# A minibinder for a cyanobacterial DUF2808 protein

A phenylalanine sits on a loop of the target, a DUF2808 domain-containing protein from Cyanobacteriota, offering an aromatic ring at a site otherwise rich in arginine and lysine. The starting binder is a helical, acidic protein of 72 residues. All structures and binding outcomes here are computed predictions, and none comes from an assay.

Target sequence: MRKTAFICFSTVMVGFSLDVLPSLAQSFFSVPPVKINIHNPQFIEGRKNRTTISVVIPENAGASLRKIVLDQLPNIDTWDWGTQPPRVYTGLYSLRGKGRDGLATAELINDENTLMLSLDPAIDPGEQVNVVMRGFNPDASVYQWRTGLVPDGENPVTYQGPILRLNIYKYPHR

Starting binder: MSKEELYAKLQEFFEKNPEDFDDDEEDLEDMVFGLLFYVIQGPINKEEARESFGDDFDEIVDFVFELARKNR

Predicted starting complex, target first:
Amino acid sequence: MRKTAFICFSTVMVGFSLDVLPSLAQSFFSVPPVKINIHNPQFIEGRKNRTTISVVIPENAGASLRKIVLDQLPNIDTWDWGTQPPRVYTGLYSLRGKGRDGLATAELINDENTLMLSLDPAIDPGEQVNVVMRGFNPDASVYQWRTGLVPDGENPVTYQGPILRLNIYKYPHR
Amino acid sequence: MSKEELYAKLQEFFEKNPEDFDDDEEDLEDMVFGLLFYVIQGPINKEEARESFGDDFDEIVDFVFELARKNR
Repeated sequence: MRKTAFICFSTVMVGFSLDVLPSLAQSFFSVPPVKINIHNPQFIEGRKNRTTISVVIPENAGASLRKIVLDQLPNIDTWDWGTQPPRVYTGLYSLRGKGRDGLATAELINDENTLMLSLDPAIDPGEQVNVVMRGFNPDASVYQWRTGLVPDGENPVTYQGPILRLNIYKYPHR
Repeated sequence: MSKEELYAKLQEFFEKNPEDFDDDEEDLEDMVFGLLFYVIQGPINKEEARESFGDDFDEIVDFVFELARKNR
């Protein structure tokens, strides 16, 4: 016999469902920016460099890019990102900077082995952002970084990106 | 010879691609001449160099590799 099994029970939990169902609002990339590159046309140790980090944010990323984080893997030396304000432009990577300037700025924070670039405003889906830093090459070695991309919004979920790599070569003898 | 040819090519490039704010010609020259030295010595391939310098330098990079080939 069907008994008020309905009545008793299942429905009692309706109020609970409402209270539990609203999870904390989280910001995340629905489609993460997997194309992350680093460029440095200076190959020689100790020389002044111009290092660019490029991120392609897909049109369907579902969030804007707020921060780029690079954590250097252990090495004989630490990358010098410099102290000058980074230049930010959108478009293809270019040494002569033919992209669009002025849409965003970056704040550079460097804490030993961690570079943090905070973009203001955050960069919208469908863009390629390029962040240019001017520093000095370290001693010759292979340098690697773990990448993290932080979406804009509350309670952001950081995307763990690929390992980036740059080779620095010994000063050439004549 | 090779140095003079590369220098002339770079001056031509800078005239075609002027920069308004940042006079970086000396830094870019240093980087391109560094590339020539390392292409001759063998650790850097053309695709790696093109990625490092960006698309606007493809003609310069190609010229460096041609000069290096001539000096072997």

In the starting model, the binder's second and third helices and the loop between them meet target Pro41, Phe43, Ile44 and Tyr169. Acidic binder residues face the surrounding arginines and a target loop running from Tyr93 to Lys98. Each mutant is built on and compared with the parent, the best design up to that point. Mutated positions always belong to the binder.

## 1. Leu35 to Lys

Changing Leu35 to Lys gives a mutant that underperforms the parent in silico by a wide margin. The leucine, in the second helix, rests against target Phe43, whereas the mutant cannot be placed reliably on the target. Lysine probably suits this spot poorly because it brings a charge to a hydrophobic contact, on a surface that is already positive.

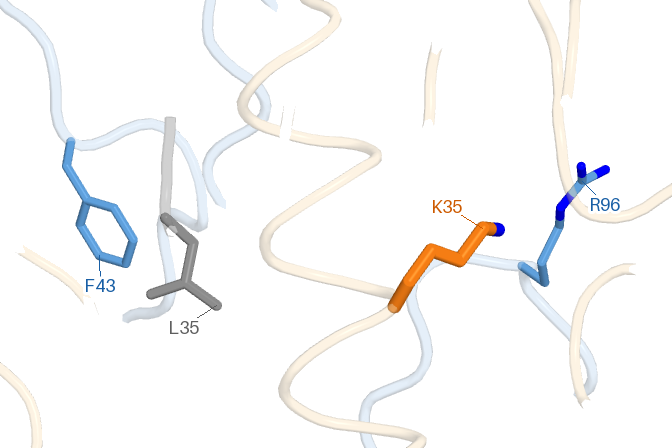
Leu35 to Lys, overlaid on the parent's pose near target Phe43 and Arg96, with the old side chain gray, the new one orange and target residues blue. Each close-up shows one of several predicted models, with close polar atoms joined by dashes; the description keeps to bonds found in a majority of the models.

## 2. Phe13 to Met and Gly54 to Tyr

With Phe13 to Met and Gly54 to Tyr together, the design falls far below the parent in silico. Phe13, in the first helix, only grazes target Arg96, and Gly54, in the loop after the third helix, only grazes target Tyr93. The mutant has no dependable binding mode. Replacing glycine could strain the loop or crowd the target, but this pair does not separate the two mutations.

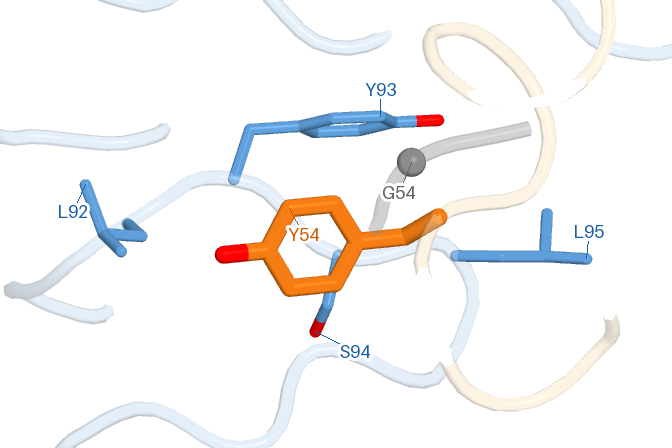
Gly54 to Tyr, shown with target Leu92, Tyr93, Ser94 and Leu95.

## 3. Asp56 to Tyr

Asp56 to Tyr underperforms heavily in silico. In the parent, this loop aspartate lies against target Ser94 and hydrogen-bonds to it and to the backbone of Leu95 and Arg96. With tyrosine, the model finds no convincing arrangement of the complex. A small carboxylate is well suited to gathering hydrogen bonds from a loop, and a large neutral ring probably cannot stand in for it.

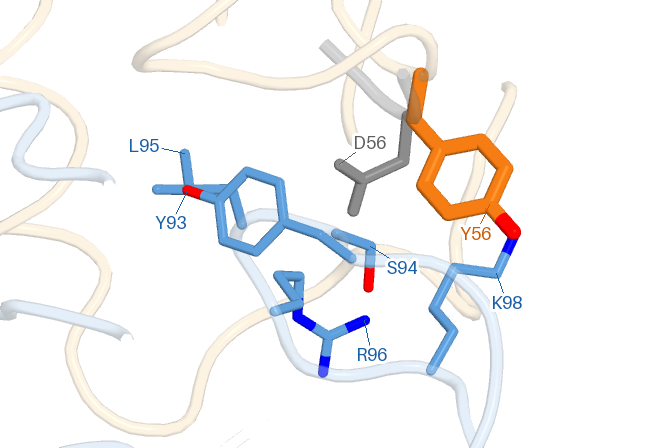
Asp56 to Tyr, beside target Tyr93, Ser94, Leu95, Arg96 and Lys98.

## 4. Asp22 to Ser and Asp55 to Glu

The mutant combining Asp22 to Ser and Asp55 to Glu performs about as well as the parent in silico. Both positions are in loops. Asp22 forms a salt bridge with target Arg134 and Asp55 brushes target Tyr93, while neither replacement keeps a consistent contact.

Elsewhere, binder Asp24 loses its salt bridge to target Arg96, and Asp56 loses its hydrogen bonds to the target backbone. The contacts do not explain why these losses cost so little. The parent is kept.

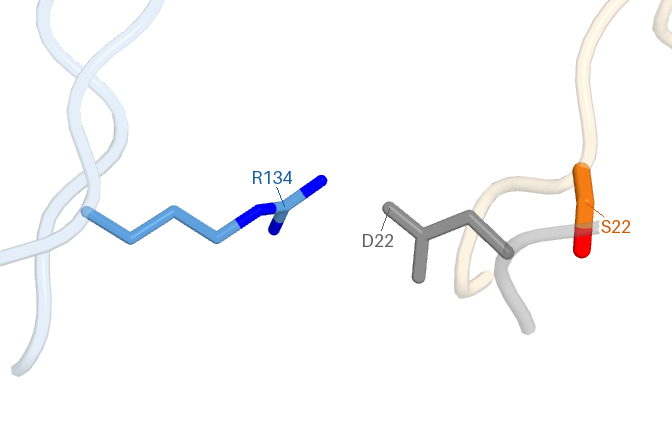
Asp22 to Ser, shown with target Arg134.

## 5. Phe13 to Tyr

Phe13 to Tyr leaves performance in silico essentially unchanged. Either ring makes only glancing contact with target Arg96, so the added hydroxyl appears to find nothing useful to do. The mutation is not carried forward.

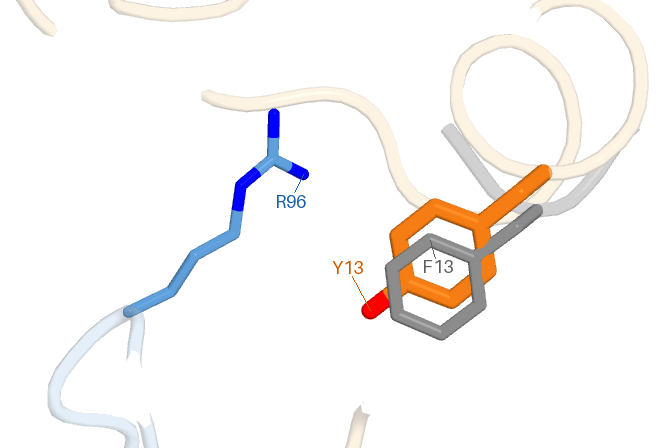
Phe13 to Tyr, near target Arg96.

## 6. Glu19 to Gln

Replacing Glu19 with Gln is also neutral in silico. This loop residue lies against target Arg96 as either the acid or the amide. The glutamate makes no salt bridge there, which may be why its charge is dispensable. The parent stays.

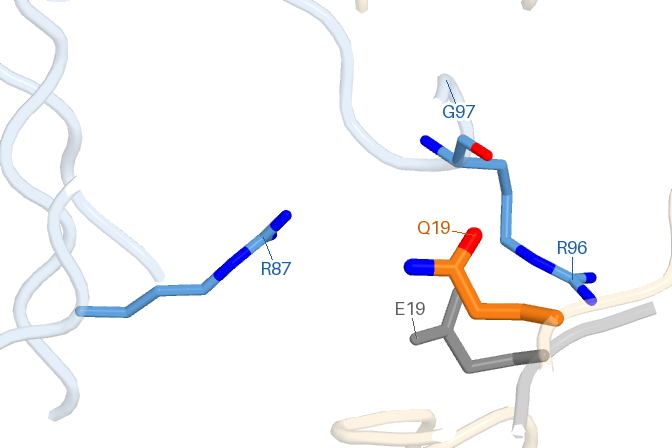
Glu19 to Gln, with target Arg87, Arg96 and Gly97.

## 7. Asp56 to Asn

Asp56 to Asn sharply underperforms the parent in silico. The aspartate's hold on target Ser94, Leu95 and Arg96 gives way to a complex too uncertain to interpret. Asparagine is nearly the same size, so bulk alone cannot account for the losses at this position. The likelier requirement is the carboxylate itself, with its negative charge and its paired hydrogen-bond acceptors.

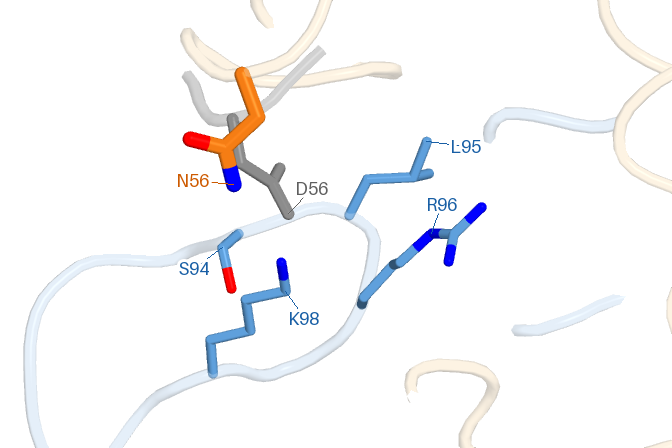
Asp56 to Asn, beside target Ser94, Leu95, Arg96 and Lys98.

## 8. Gly54 to Trp and Asp56 to Val

Pairing Gly54 to Trp with Asp56 to Val puts the mutant far behind the parent in silico. The glycine lightly touches target Tyr93 and the aspartate hydrogen-bonds to the adjoining residues, but the mutant has no trustworthy placement. Losing the carboxylate could be enough, judging by the single mutants at position 56. The effect of the tryptophan remains unknown.

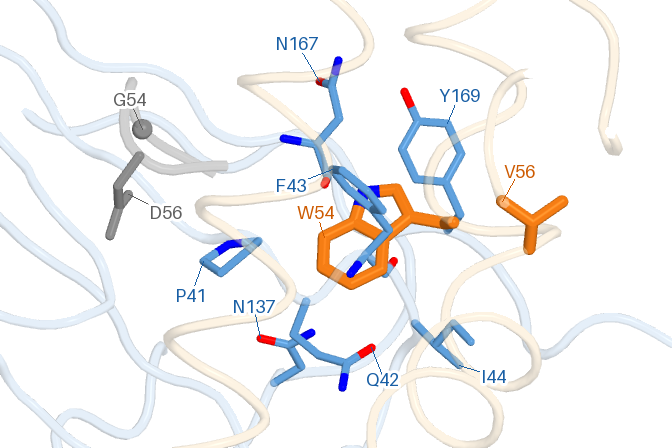
Gly54 to Trp and Asp56 to Val, overlaid on the parent's pose, with target Pro41, Gln42, Phe43, Ile44, Asn137, Asn167 and Tyr169 drawn.

## 9. Tyr38 to Leu

Tyr38 to Leu outperforms the parent in silico. The tyrosine, in the second helix, contacts target Ile44, Tyr169 and Pro172 and hydrogen-bonds to the backbone of Lys170. Leucine gives up that bond, keeps Ile44 and Tyr169, and reaches target Phe43. Binder Glu48 also gains a hydrogen bond to target Asn167, while Asp56 loses the one to the Leu95 backbone.

A compact, branched side chain seems to fit this hydrophobic patch better than the longer aromatic one. The Leu38 mutant becomes the parent.

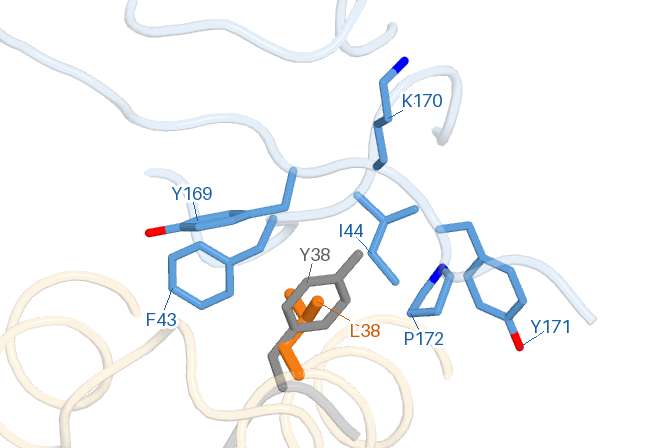
Tyr38 to Leu, among target Phe43, Ile44, Tyr169, Lys170, Tyr171 and Pro172.

## 10. Asp30 to Asn

Asp30 to Asn comes out level with the new parent in silico. From the second helix, the aspartate hydrogen-bonds to target Gln42 and forms a salt bridge with Arg47, whereas asparagine merely skims Arg47. Binder Asp27 picks up a salt bridge with target Arg134, which may compensate. The same substitution that is so costly at position 56 is thus tolerated here, though it is not adopted.

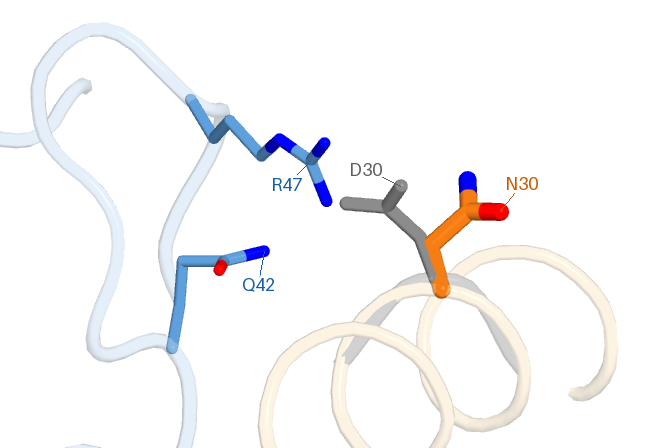
Asp30 to Asn, facing target Gln42 and Arg47.

## 11. Gly34 to Leu

Mutating Gly34 to Leu makes no clear difference in silico. The glycine, also in the second helix, hardly reaches target Ile44, while leucine settles against both Ile44 and Arg47. Binder Phe21 gains contact with target Gly97, but Asp30 loses its hydrogen bond to Gln42. These gains and losses may cancel, and the parent is retained.

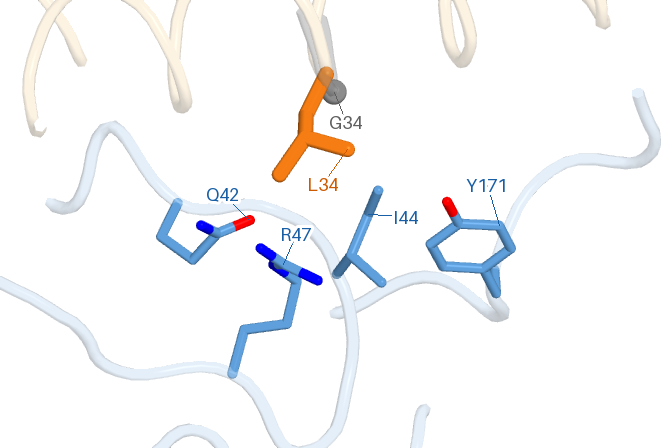
Gly34 to Leu, with target Gln42, Ile44, Arg47 and Tyr171.

## 12. Phe13 to His

For Phe13 to His, the result in silico is a near tie. Phenylalanine has no persistent target contact in this parent, and histidine only brushes Arg96. Binder Leu28 gains a contact with target Arg50, to no evident benefit. Position 13 looks peripheral, at least among ring-bearing side chains, and remains phenylalanine.

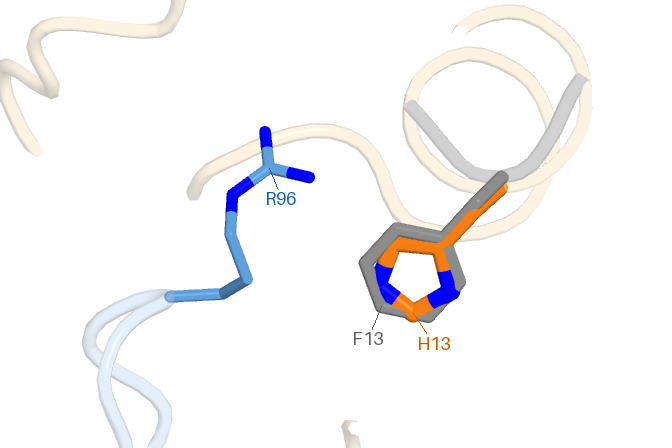
Phe13 to His, near target Arg96.

## 13. Glu19 to Met and Ile44 to Val

Together, Glu19 to Met and Ile44 to Val outperform the parent in silico. Where Glu19 leans on target Arg96, Met19 hydrogen-bonds to it through its own backbone. Binder Val44, in the loop between the second and third helices, keeps the isoleucine's contacts with target Phe43 and Tyr169.

The region around position 19 rearranges. Binder Phe21 and Asp22 now meet target Leu95, with Asp22 adding a hydrogen bond between the backbones. Meanwhile, target Arg96 loses its contact with binder Phe14, its hydrogen bond to the Asn17 backbone and its salt bridge with Glu25. A closer fit between the loops may explain the gain, but neither mutation is tested alone. Both pass into the new parent.

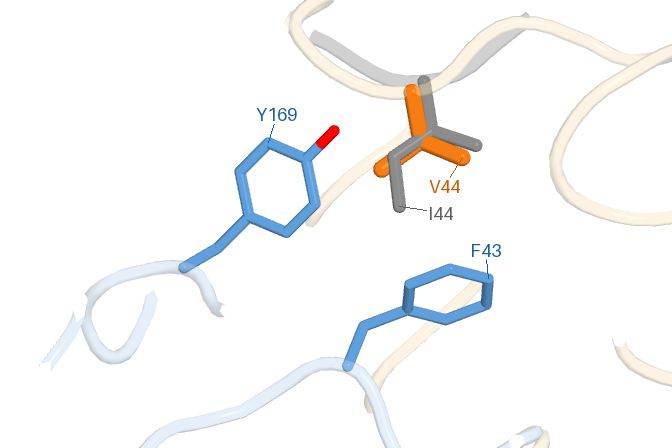
The binder's Ile44 to Val, against target Phe43 and Tyr169.

## 14. Ser52 to Ala

Ser52 to Ala underperforms this parent in silico. In the third helix, either residue touches target Phe43 and hydrogen-bonds through its backbone to Tyr93. Farther away, binder Asp22 loses its contact with target Arg96 and its hydrogen bond to the Gly97 backbone, while binder Gln41 gains one to the Arg174 backbone. The local contacts do not explain the decline, although the hydroxyl might help position the binder indirectly. Serine stays.

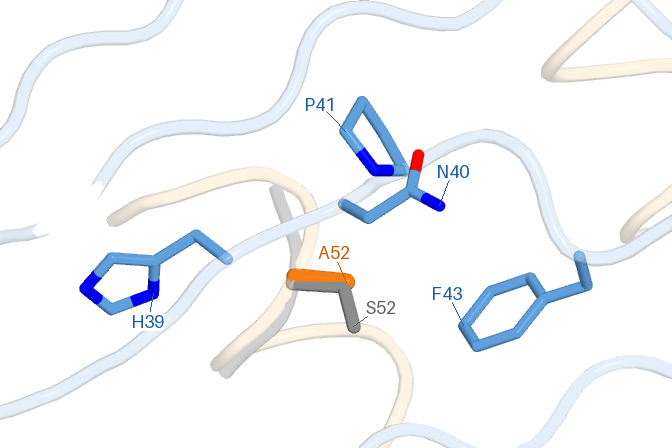
Ser52 to Ala, with target His39, Asn40, Pro41 and Phe43.

## 15. Pro43 to Lys

With Pro43 to Lys, the mutant roughly matches the parent in silico. The loop proline rests on target Tyr169, and lysine preserves that contact while adding a hydrogen bond from its backbone. Unlike at position 35, lysine is tolerated, perhaps because its charge can point toward solvent. The mutation is not kept.

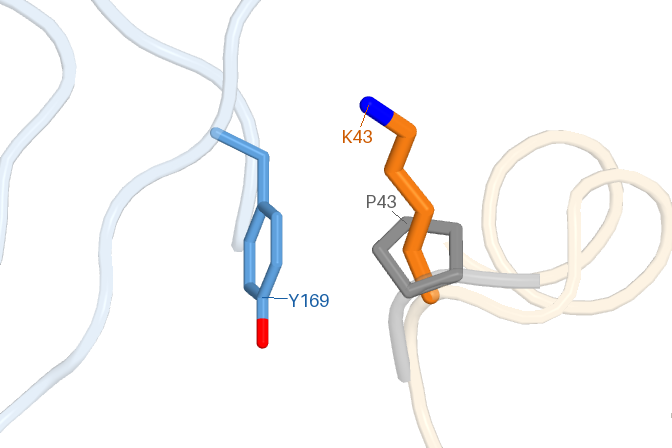
Pro43 to Lys, beside target Tyr169.

## The final design and what the target favors

The best design is mutant 13, which carries Glu19 to Met, Tyr38 to Leu and Ile44 to Val. It outperforms the starting binder in silico, and its interface is predicted with confidence.

Final binder: MSKEELYAKLQEFFEKNPMDFDDDEEDLEDMVFGLLFLVIQGPVNKEEARESFGDDFDEIVDFVFELARKNR

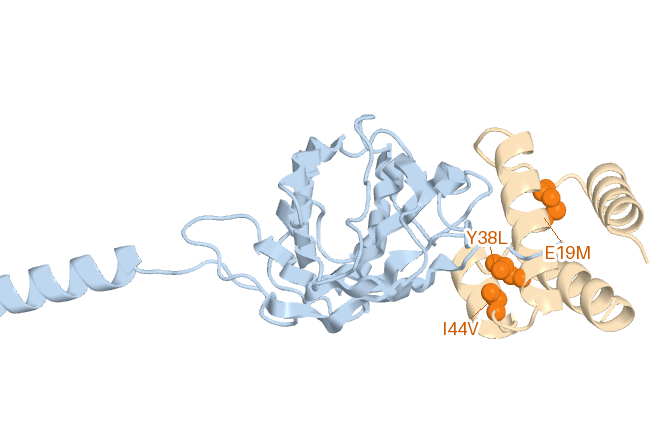
The final complex, with the target pale blue, the binder pale orange and side chains that differ from the start as orange spheres.

The predictions favor a hydrophobic center over target Phe43, Ile44 and Tyr169. Binder Leu35 should stay nonpolar, and position 38 prefers leucine to tyrosine. Val44 adds to this patch, while Met31 and Phe53 cover target Pro41, though neither of those is mutated.

At the target's Ser94 to Lys98 loop, the predictions strongly favor aspartate at binder position 56, which in the final model hydrogen-bonds to Ser94 and forms salt bridges with Arg96 and Lys98. The binder's Met19 to Asp22 stretch also lies along this loop. Acids suit the basic rim, but neutral replacements are tolerated at position 30 and, in an earlier parent, at position 22. Positions 13, 34 and 43 accept some change without gain.

The modelled results argue against lysine at position 35, alanine in place of Ser52, and any loss of the Asp56 carboxylate, even to an amide. Large rings at Gly54 also warrant caution, although they are only tested alongside other mutations.